Mutations in an antibody Fv against a histidine kinase

The target is a histidine kinase from Pseudomonadota, or possibly one domain of it. The site spans several strands, a helical stretch and neighbouring loops, and mixes charged, polar and aromatic side chains.

Target sequence: MTIARPVATAVAALLMIAPAFAKNFAVPTKNPAVTITVPNDWKTQAIGYGYSARPQDESVFFSVEFADARNIDKMMATNDAWMKENKIKKVEPIKADAPLNGIPATVFQYRTTDENGPTKVDFILLPAGENRVIMLTVWGSDEEREAHGNELDAIFGSIKSIN

Starting antibody Fv: VH: EVQLVQSGAEVKKPGESLKISCKGSGYKFTSSRIGWVRQMPGKGLEWMGIIFLYDSDIRYSPSFQGQVTISADKSITTAYLQWSSLKASDTAMYYCARIYQGGPTIKADLWGQGTLVTVSS VL: DIVMTQTPLSSPVTLGQPASISCRSSQSLLGYRAGNFLSWLQQRPGQPPRLLIYEATYRASGVPDRFSGSGAGTDFTLKISRVEAEDVGVYYCMQTRQLPYTFGGGTKVEIK

All structures and outcomes here come from computational prediction, and real binding may differ. Residues are numbered sequentially along each chain, not by an antibody scheme. Each step mutates the working design, the best so far, and is judged against it.

Step 1. Heavy-chain Tyr100 hydrogen-bonds to the backbone of target Asp57. What happens on mutating Tyr100 to Phe? Result: The mutation is predicted to be deleterious and is dropped. The variant cannot be placed reliably on the target, but Phe lacks the hydroxyl, so losing that hydrogen bond is a plausible cause.

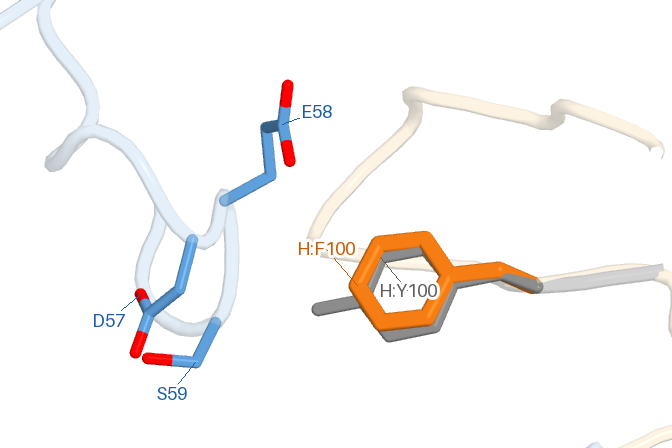
Heavy-chain Tyr100 to Phe, overlaid on the earlier design's pose, with the old side chain gray, the new one orange and target Asp57, Glu58 and Ser59 blue. In every panel, a dashed line is a polar contact in that particular model; some don't hold up in repeat predictions, and the text doesn't count them.

Step 2. Light-chain Arg33 forms a salt bridge with target Glu65, hydrogen-bonds to Asn79 and lies against Trp82. How does Arg33 to Pro fare? Result: It is predicted to be strongly deleterious and is not kept. No dependable binding arrangement emerges. Pro has neither the charge nor the reach of Arg, which probably matters beside this acidic and aromatic patch.

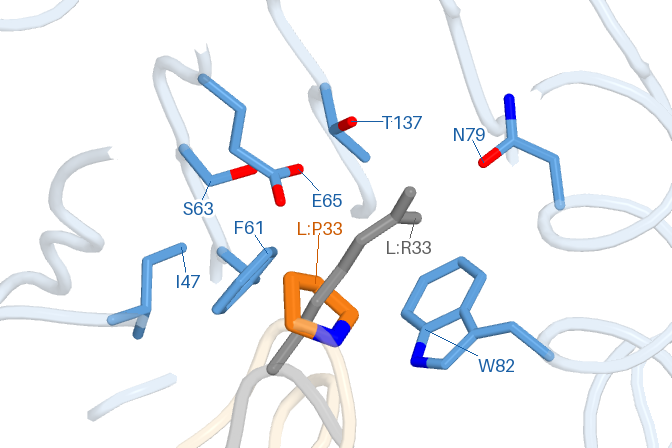
Light-chain Arg33 to Pro, with target Glu65, Asn79 and Trp82.

Step 3. Light-chain Phe37 has no consistent contact with the target. What is the effect of Phe37 to Tyr? Result: This mutation is predicted to be strongly beneficial, and Tyr37 joins the working design. It only grazes target Asn86. The added hydroxyl may suit that polar neighbour or steady the antibody loop, but the contact alone does not explain so large a gain.

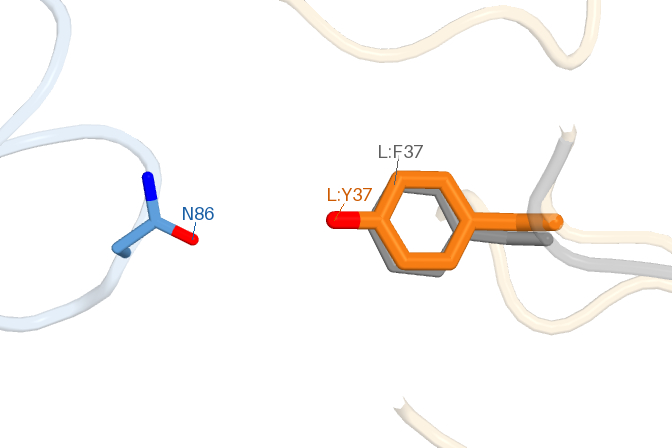
Light-chain Phe37 to Tyr, with target Asn86.

Step 4. Light-chain Arg97 makes a salt bridge with Glu85 on the target's helix. What follows from Arg97 to Leu? Result: The change is predicted to be strongly deleterious, so Arg stays. The variant's placement is uncertain. An uncharged Leu cannot pair with a carboxylate, suggesting that the salt bridge is an important anchor.

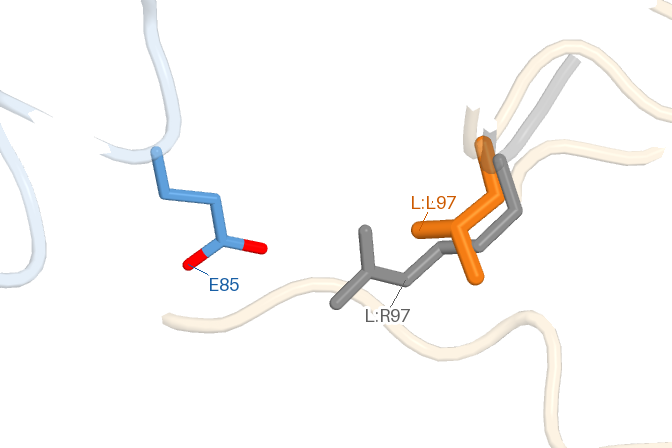
Light-chain Arg97 to Leu, with target Glu85.

Step 5. Light-chain Gly35 lightly brushes target Gln45. How does Gly35 to Leu compare? Result: Leu is predicted to be strongly deleterious and is discarded. It makes only marginal contact with target Gln45 and Arg54. Contacts shift elsewhere: light-chain Tyr32 meets target Ala81 and Glu85 but loses its backbone hydrogen bond to Trp82, while the heavy chain gives up packing against target Lys87 and Asn116. The added bulk may disturb how the antibody sits.

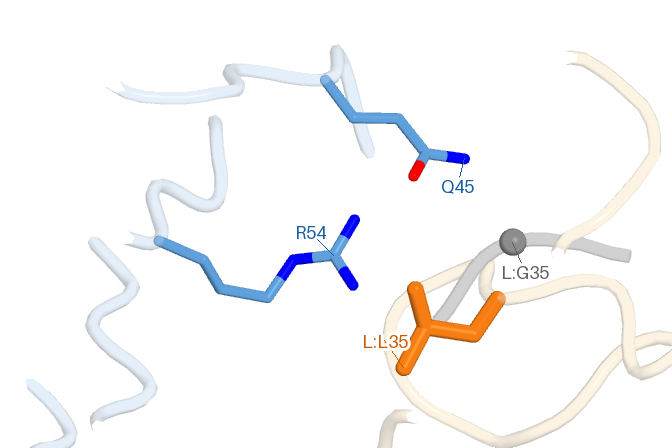
Light-chain Gly35 to Leu, with target Gln45 and Arg54.

Step 6. Heavy-chain Arg33 forms a salt bridge with target Glu115, and heavy-chain Tyr100 bonds to the target's Asp57 backbone. What do Arg33 to Lys and Tyr100 to Asp do together? Result: The pair is predicted to be strongly deleterious, and neither is kept. There is no trustworthy model of this complex. Asp may be repelled by target Asp57 and Glu58, and Lys may pair less well than Arg, but their effects cannot be separated.

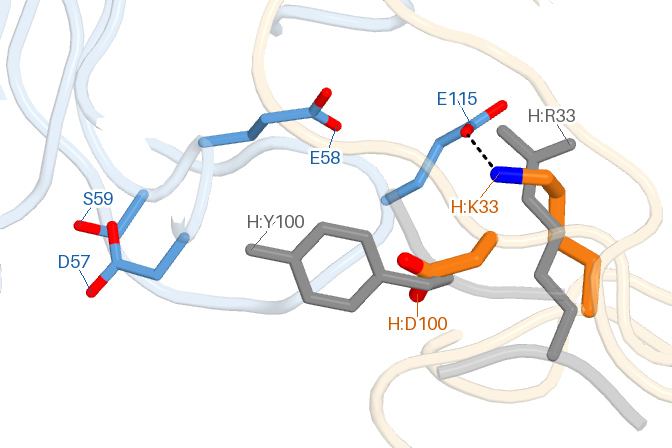
Heavy-chain Arg33 to Lys and Tyr100 to Asp, with target Asp57, Glu58 and Glu115.

Step 7. Heavy-chain Tyr54 rests along the target loop from Glu115 to Pro118, while light-chain Leu99 has no stable target contact. What comes of combining Tyr54 to His with Leu99 to Lys? Result: The combination is predicted to be deleterious, leaving the working design unchanged. Light-chain Lys99 gains a salt bridge with target Glu115, while heavy-chain His54 no longer reaches target Pro118. Lost packing may outweigh the new charge pair, though neither mutation is tested alone.

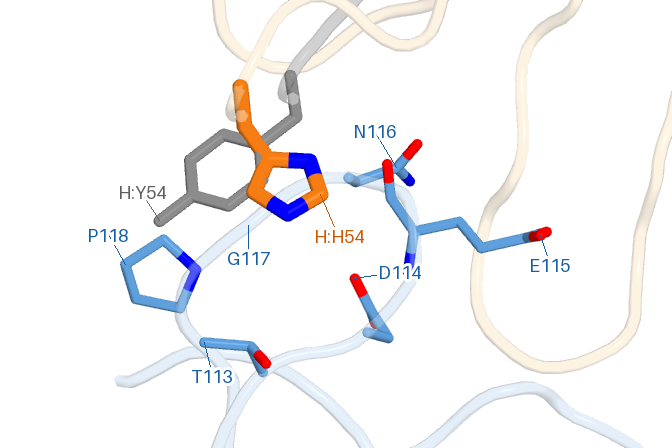
Heavy-chain Tyr54 to His, with target Glu115, Asn116, Gly117 and Pro118.

Step 8. Heavy-chain Phe52 touches target Lys87 and Glu115, and light-chain Tyr58 lies against target Lys43 and hydrogen-bonds to the Thr44 backbone. How do Phe52 to His and Tyr58 to Phe fare? Result: Together they are predicted to be strongly deleterious and are dropped. The new contacts cannot be modelled with confidence. Either the more polar His ring or the missing Tyr hydroxyl could be responsible, or both.

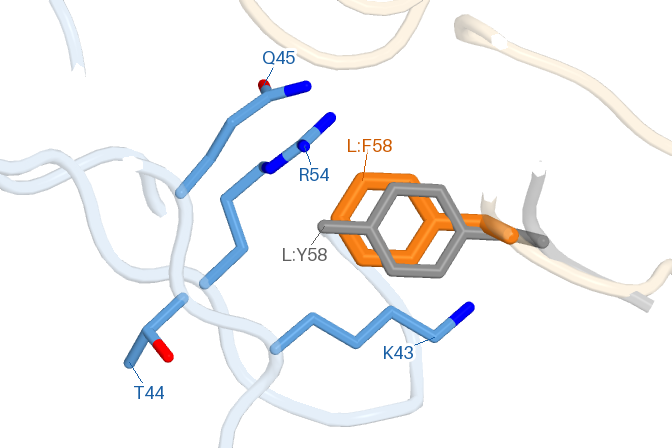
Light-chain Tyr58 to Phe, with target Lys43, Thr44 and Gln45.

Step 9. Light-chain Gly35 sits just within reach of target Gln45. What does Gly35 to Ser do? Result: Ser is predicted to be strongly deleterious, so Gly remains. The variant finds no reliable position on the target. Since small, polar Ser and bulky Leu both do poorly, the loop may need a backbone shape or a tight fit that Gly allows.

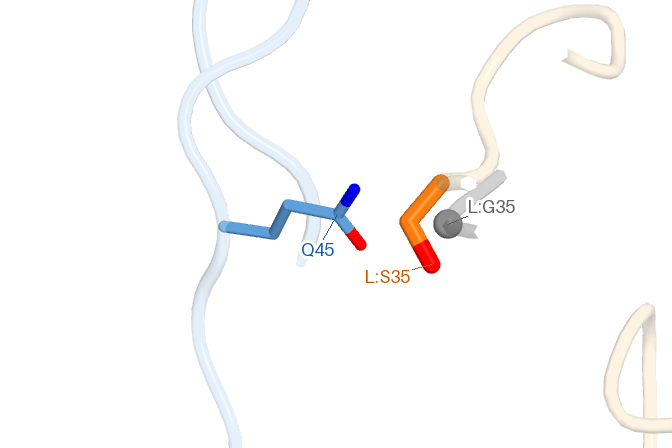
Light-chain Gly35 to Ser, with target Gln45.

Step 10. Heavy-chain Gln101 contacts target Glu115 and makes a backbone hydrogen bond to Asn116, while heavy-chain Gly102 skims target Glu58. What is the effect of Gln101 to Thr with Gly102 to Lys? Result: The pair is predicted to be beneficial, and both enter the working design. Thr keeps the contacts of Gln. Lys lies against target Glu58 and Ser59 and forms a salt bridge with Glu144, and heavy-chain Tyr100 gains a hydrogen bond to target Glu58. A long, positive side chain plausibly suits this acidic area, although Thr may also contribute.

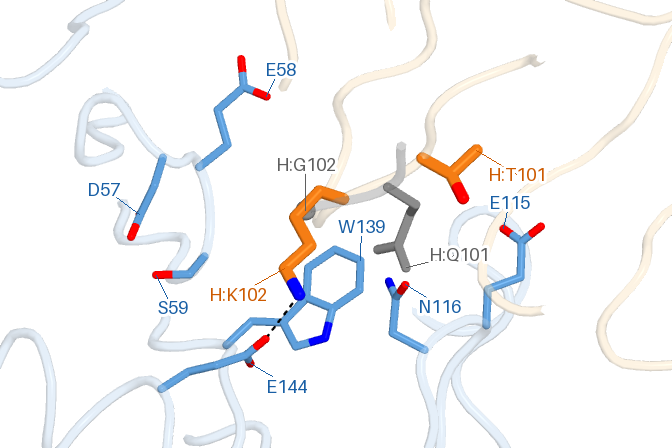
Heavy-chain Gln101 to Thr and Gly102 to Lys, with target Glu58, Ser59, Glu115, Asn116 and Glu144.

Step 11. Heavy-chain Lys102 touches target Glu58 and Ser59 and pairs with Glu144. What happens with Lys102 to Val? Result: Val is predicted to be deleterious, and Lys is retained. Only the packing against target Glu58 survives at this position, which suggests that the length or charge of Lys is useful.

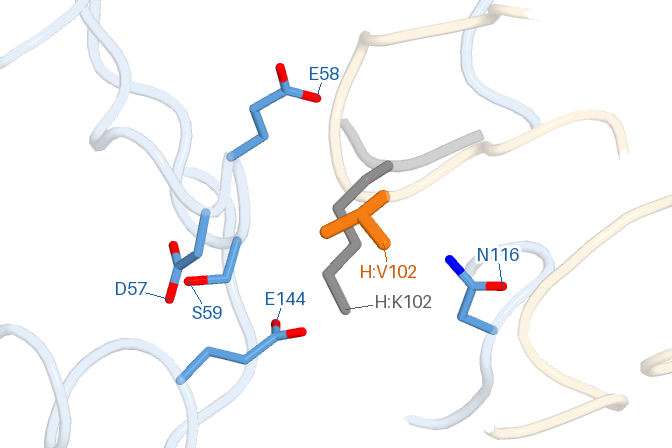
Heavy-chain Lys102 to Val, with target Glu58, Ser59 and Glu144.

Step 12. Heavy-chain Arg33 pairs with the charge of target Glu115. How does Arg33 to Asn compare? Result: The mutation is predicted to be deleterious and is set aside. Asn hydrogen-bonds to target Glu115, and nearby packing rearranges around that residue and Asn116. A neutral hydrogen bond seems an incomplete substitute for the salt bridge.

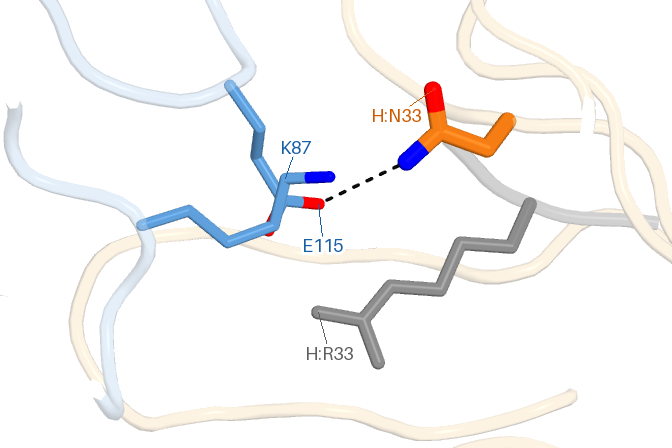
Heavy-chain Arg33 to Asn, with target Lys87 and Glu115.

Step 13. Light-chain Arg33 now contacts target Ile47 as well as Glu65, Asn79 and Trp82. What does Arg33 to Pro do in the current working design? Result: It is again predicted to be strongly deleterious and is not kept. Pro rests against target Ile47 and Phe61, without the Glu65 salt bridge, the Asn79 hydrogen bond or the Trp82 contact. Its hydrophobic packing apparently cannot replace them.

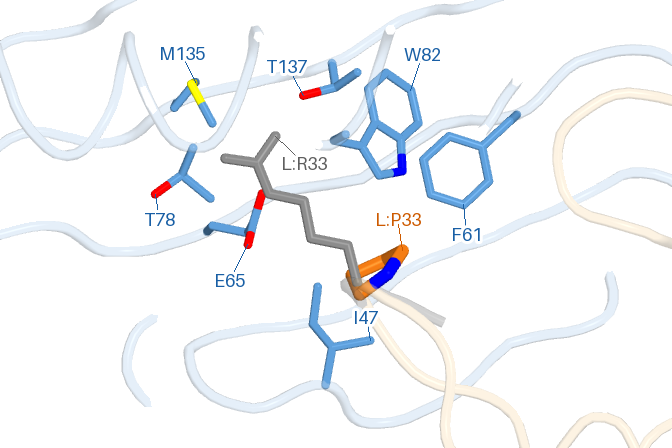
Light-chain Arg33 to Pro, with target Ile47, Phe61, Glu65 and Trp82.

Step 14. Light-chain Ala34 makes glancing contact with target Gln45 and Ile47. What follows from Ala34 to Met? Result: Met is predicted to be beneficial and is carried forward. It settles against target Arg54 and Phe61, with small packing changes elsewhere. Its long, flexible, nonpolar side chain probably fills space beside the aromatic ring and the Arg stem that Ala cannot reach.

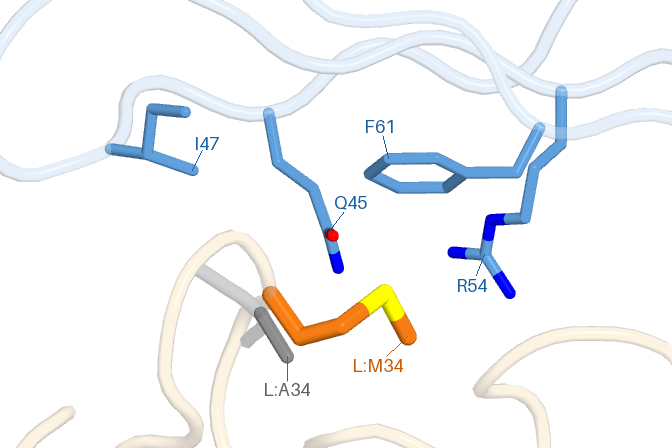
Light-chain Ala34 to Met, with target Gln45, Ile47, Arg54 and Phe61.

Step 15. Light-chain Met34 lies against target Arg54 and Phe61. How does Met34 to Gly fare? Result: The change is predicted to be deleterious, so Met stays. Gly only brushes target Gln45 and Ile47, and heavy-chain Tyr100 loses its bond to target Asp57 and its packing against Glu58. Both Gly and Ala trail Met, consistent with a benefit from filling this space.

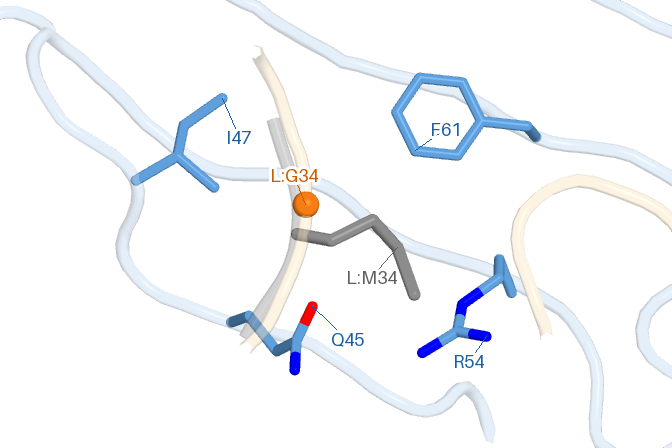
Light-chain Met34 to Gly, with target Gln45, Ile47, Arg54 and Phe61.

Step 16. Heavy-chain Pro104 sits against target Phe61 and Trp139, while light-chain Arg33 engages target Ile47, Ser52, Glu65, Asn79 and Trp82. What comes of Pro104 to Tyr with Arg33 to Tyr? Result: These mutations are predicted to be strongly deleterious together, and neither is adopted. Heavy-chain Tyr104 contacts target Phe61 and Trp82 but not Trp139. Light-chain Tyr33 touches target Ile47, Phe61, Ser63 and Glu65 without the salt bridge or hydrogen bonds of Arg. Those losses are a likely cause, though the share due to replacing Pro is unknown.

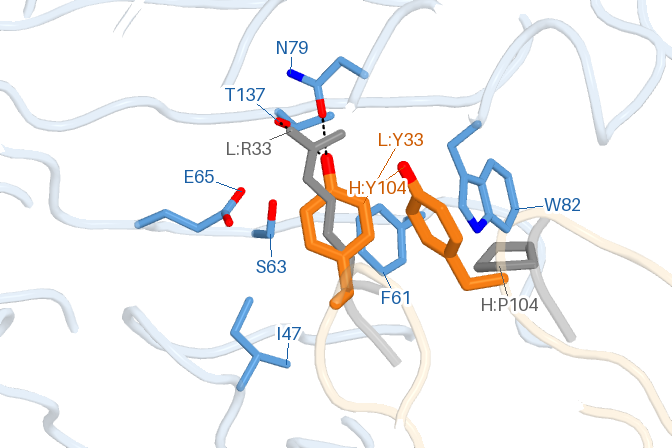
Light-chain Arg33 to Tyr and heavy-chain Pro104 to Tyr, with target Ile47, Phe61, Glu65 and Trp82.

The best design overall is the one from step 14, predicted to be far better than the start. It carries light-chain Phe37 to Tyr and Ala34 to Met, and heavy-chain Gln101 to Thr and Gly102 to Lys.

Final sequence: VH: EVQLVQSGAEVKKPGESLKISCKGSGYKFTSSRIGWVRQMPGKGLEWMGIIFLYDSDIRYSPSFQGQVTISADKSITTAYLQWSSLKASDTAMYYCARIYTKGPTIKADLWGQGTLVTVSS VL: DIVMTQTPLSSPVTLGQPASISCRSSQSLLGYRMGNYLSWLQQRPGQPPRLLIYEATYRASGVPDRFSGSGAGTDFTLKISRVEAEDVGVYYCMQTRQLPYTFGGGTKVEIK

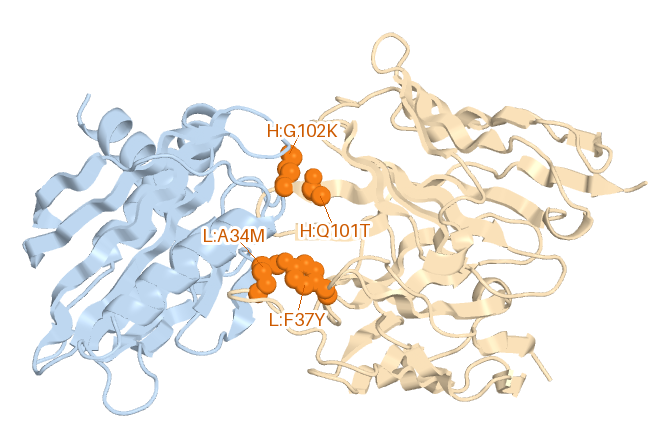
The whole final complex, with the target pale blue, the antibody pale orange and side chains that differ from the start as orange spheres.

Against this target, the predictions favor long, positive side chains facing particular glutamates: light-chain Arg33 at target Glu65, light-chain Arg97 at target Glu85 and heavy-chain Arg33 at target Glu115. They also favor heavy-chain Lys102, introduced with Thr101, beside target Glu58, although its salt bridge to Glu144 is not seen in the final model.

Around these charges, they favor a long, nonpolar Met at light-chain position 34 against target Arg54 and Phe61, with Gly next to it at position 35. Tyr is preferred over Phe at heavy-chain position 100, where it hydrogen-bonds to the target's Asp57 and Glu58, and at light-chain position 37, where the reason is unclear.

The predictions argue against neutralizing those charged anchors, shortening light-chain Met34 or adding a side chain at light-chain Gly35. Heavy-chain Phe52, Tyr54 and Pro104 and light-chain Tyr58 supply ring packing and seem best retained, though each is changed only alongside another mutation.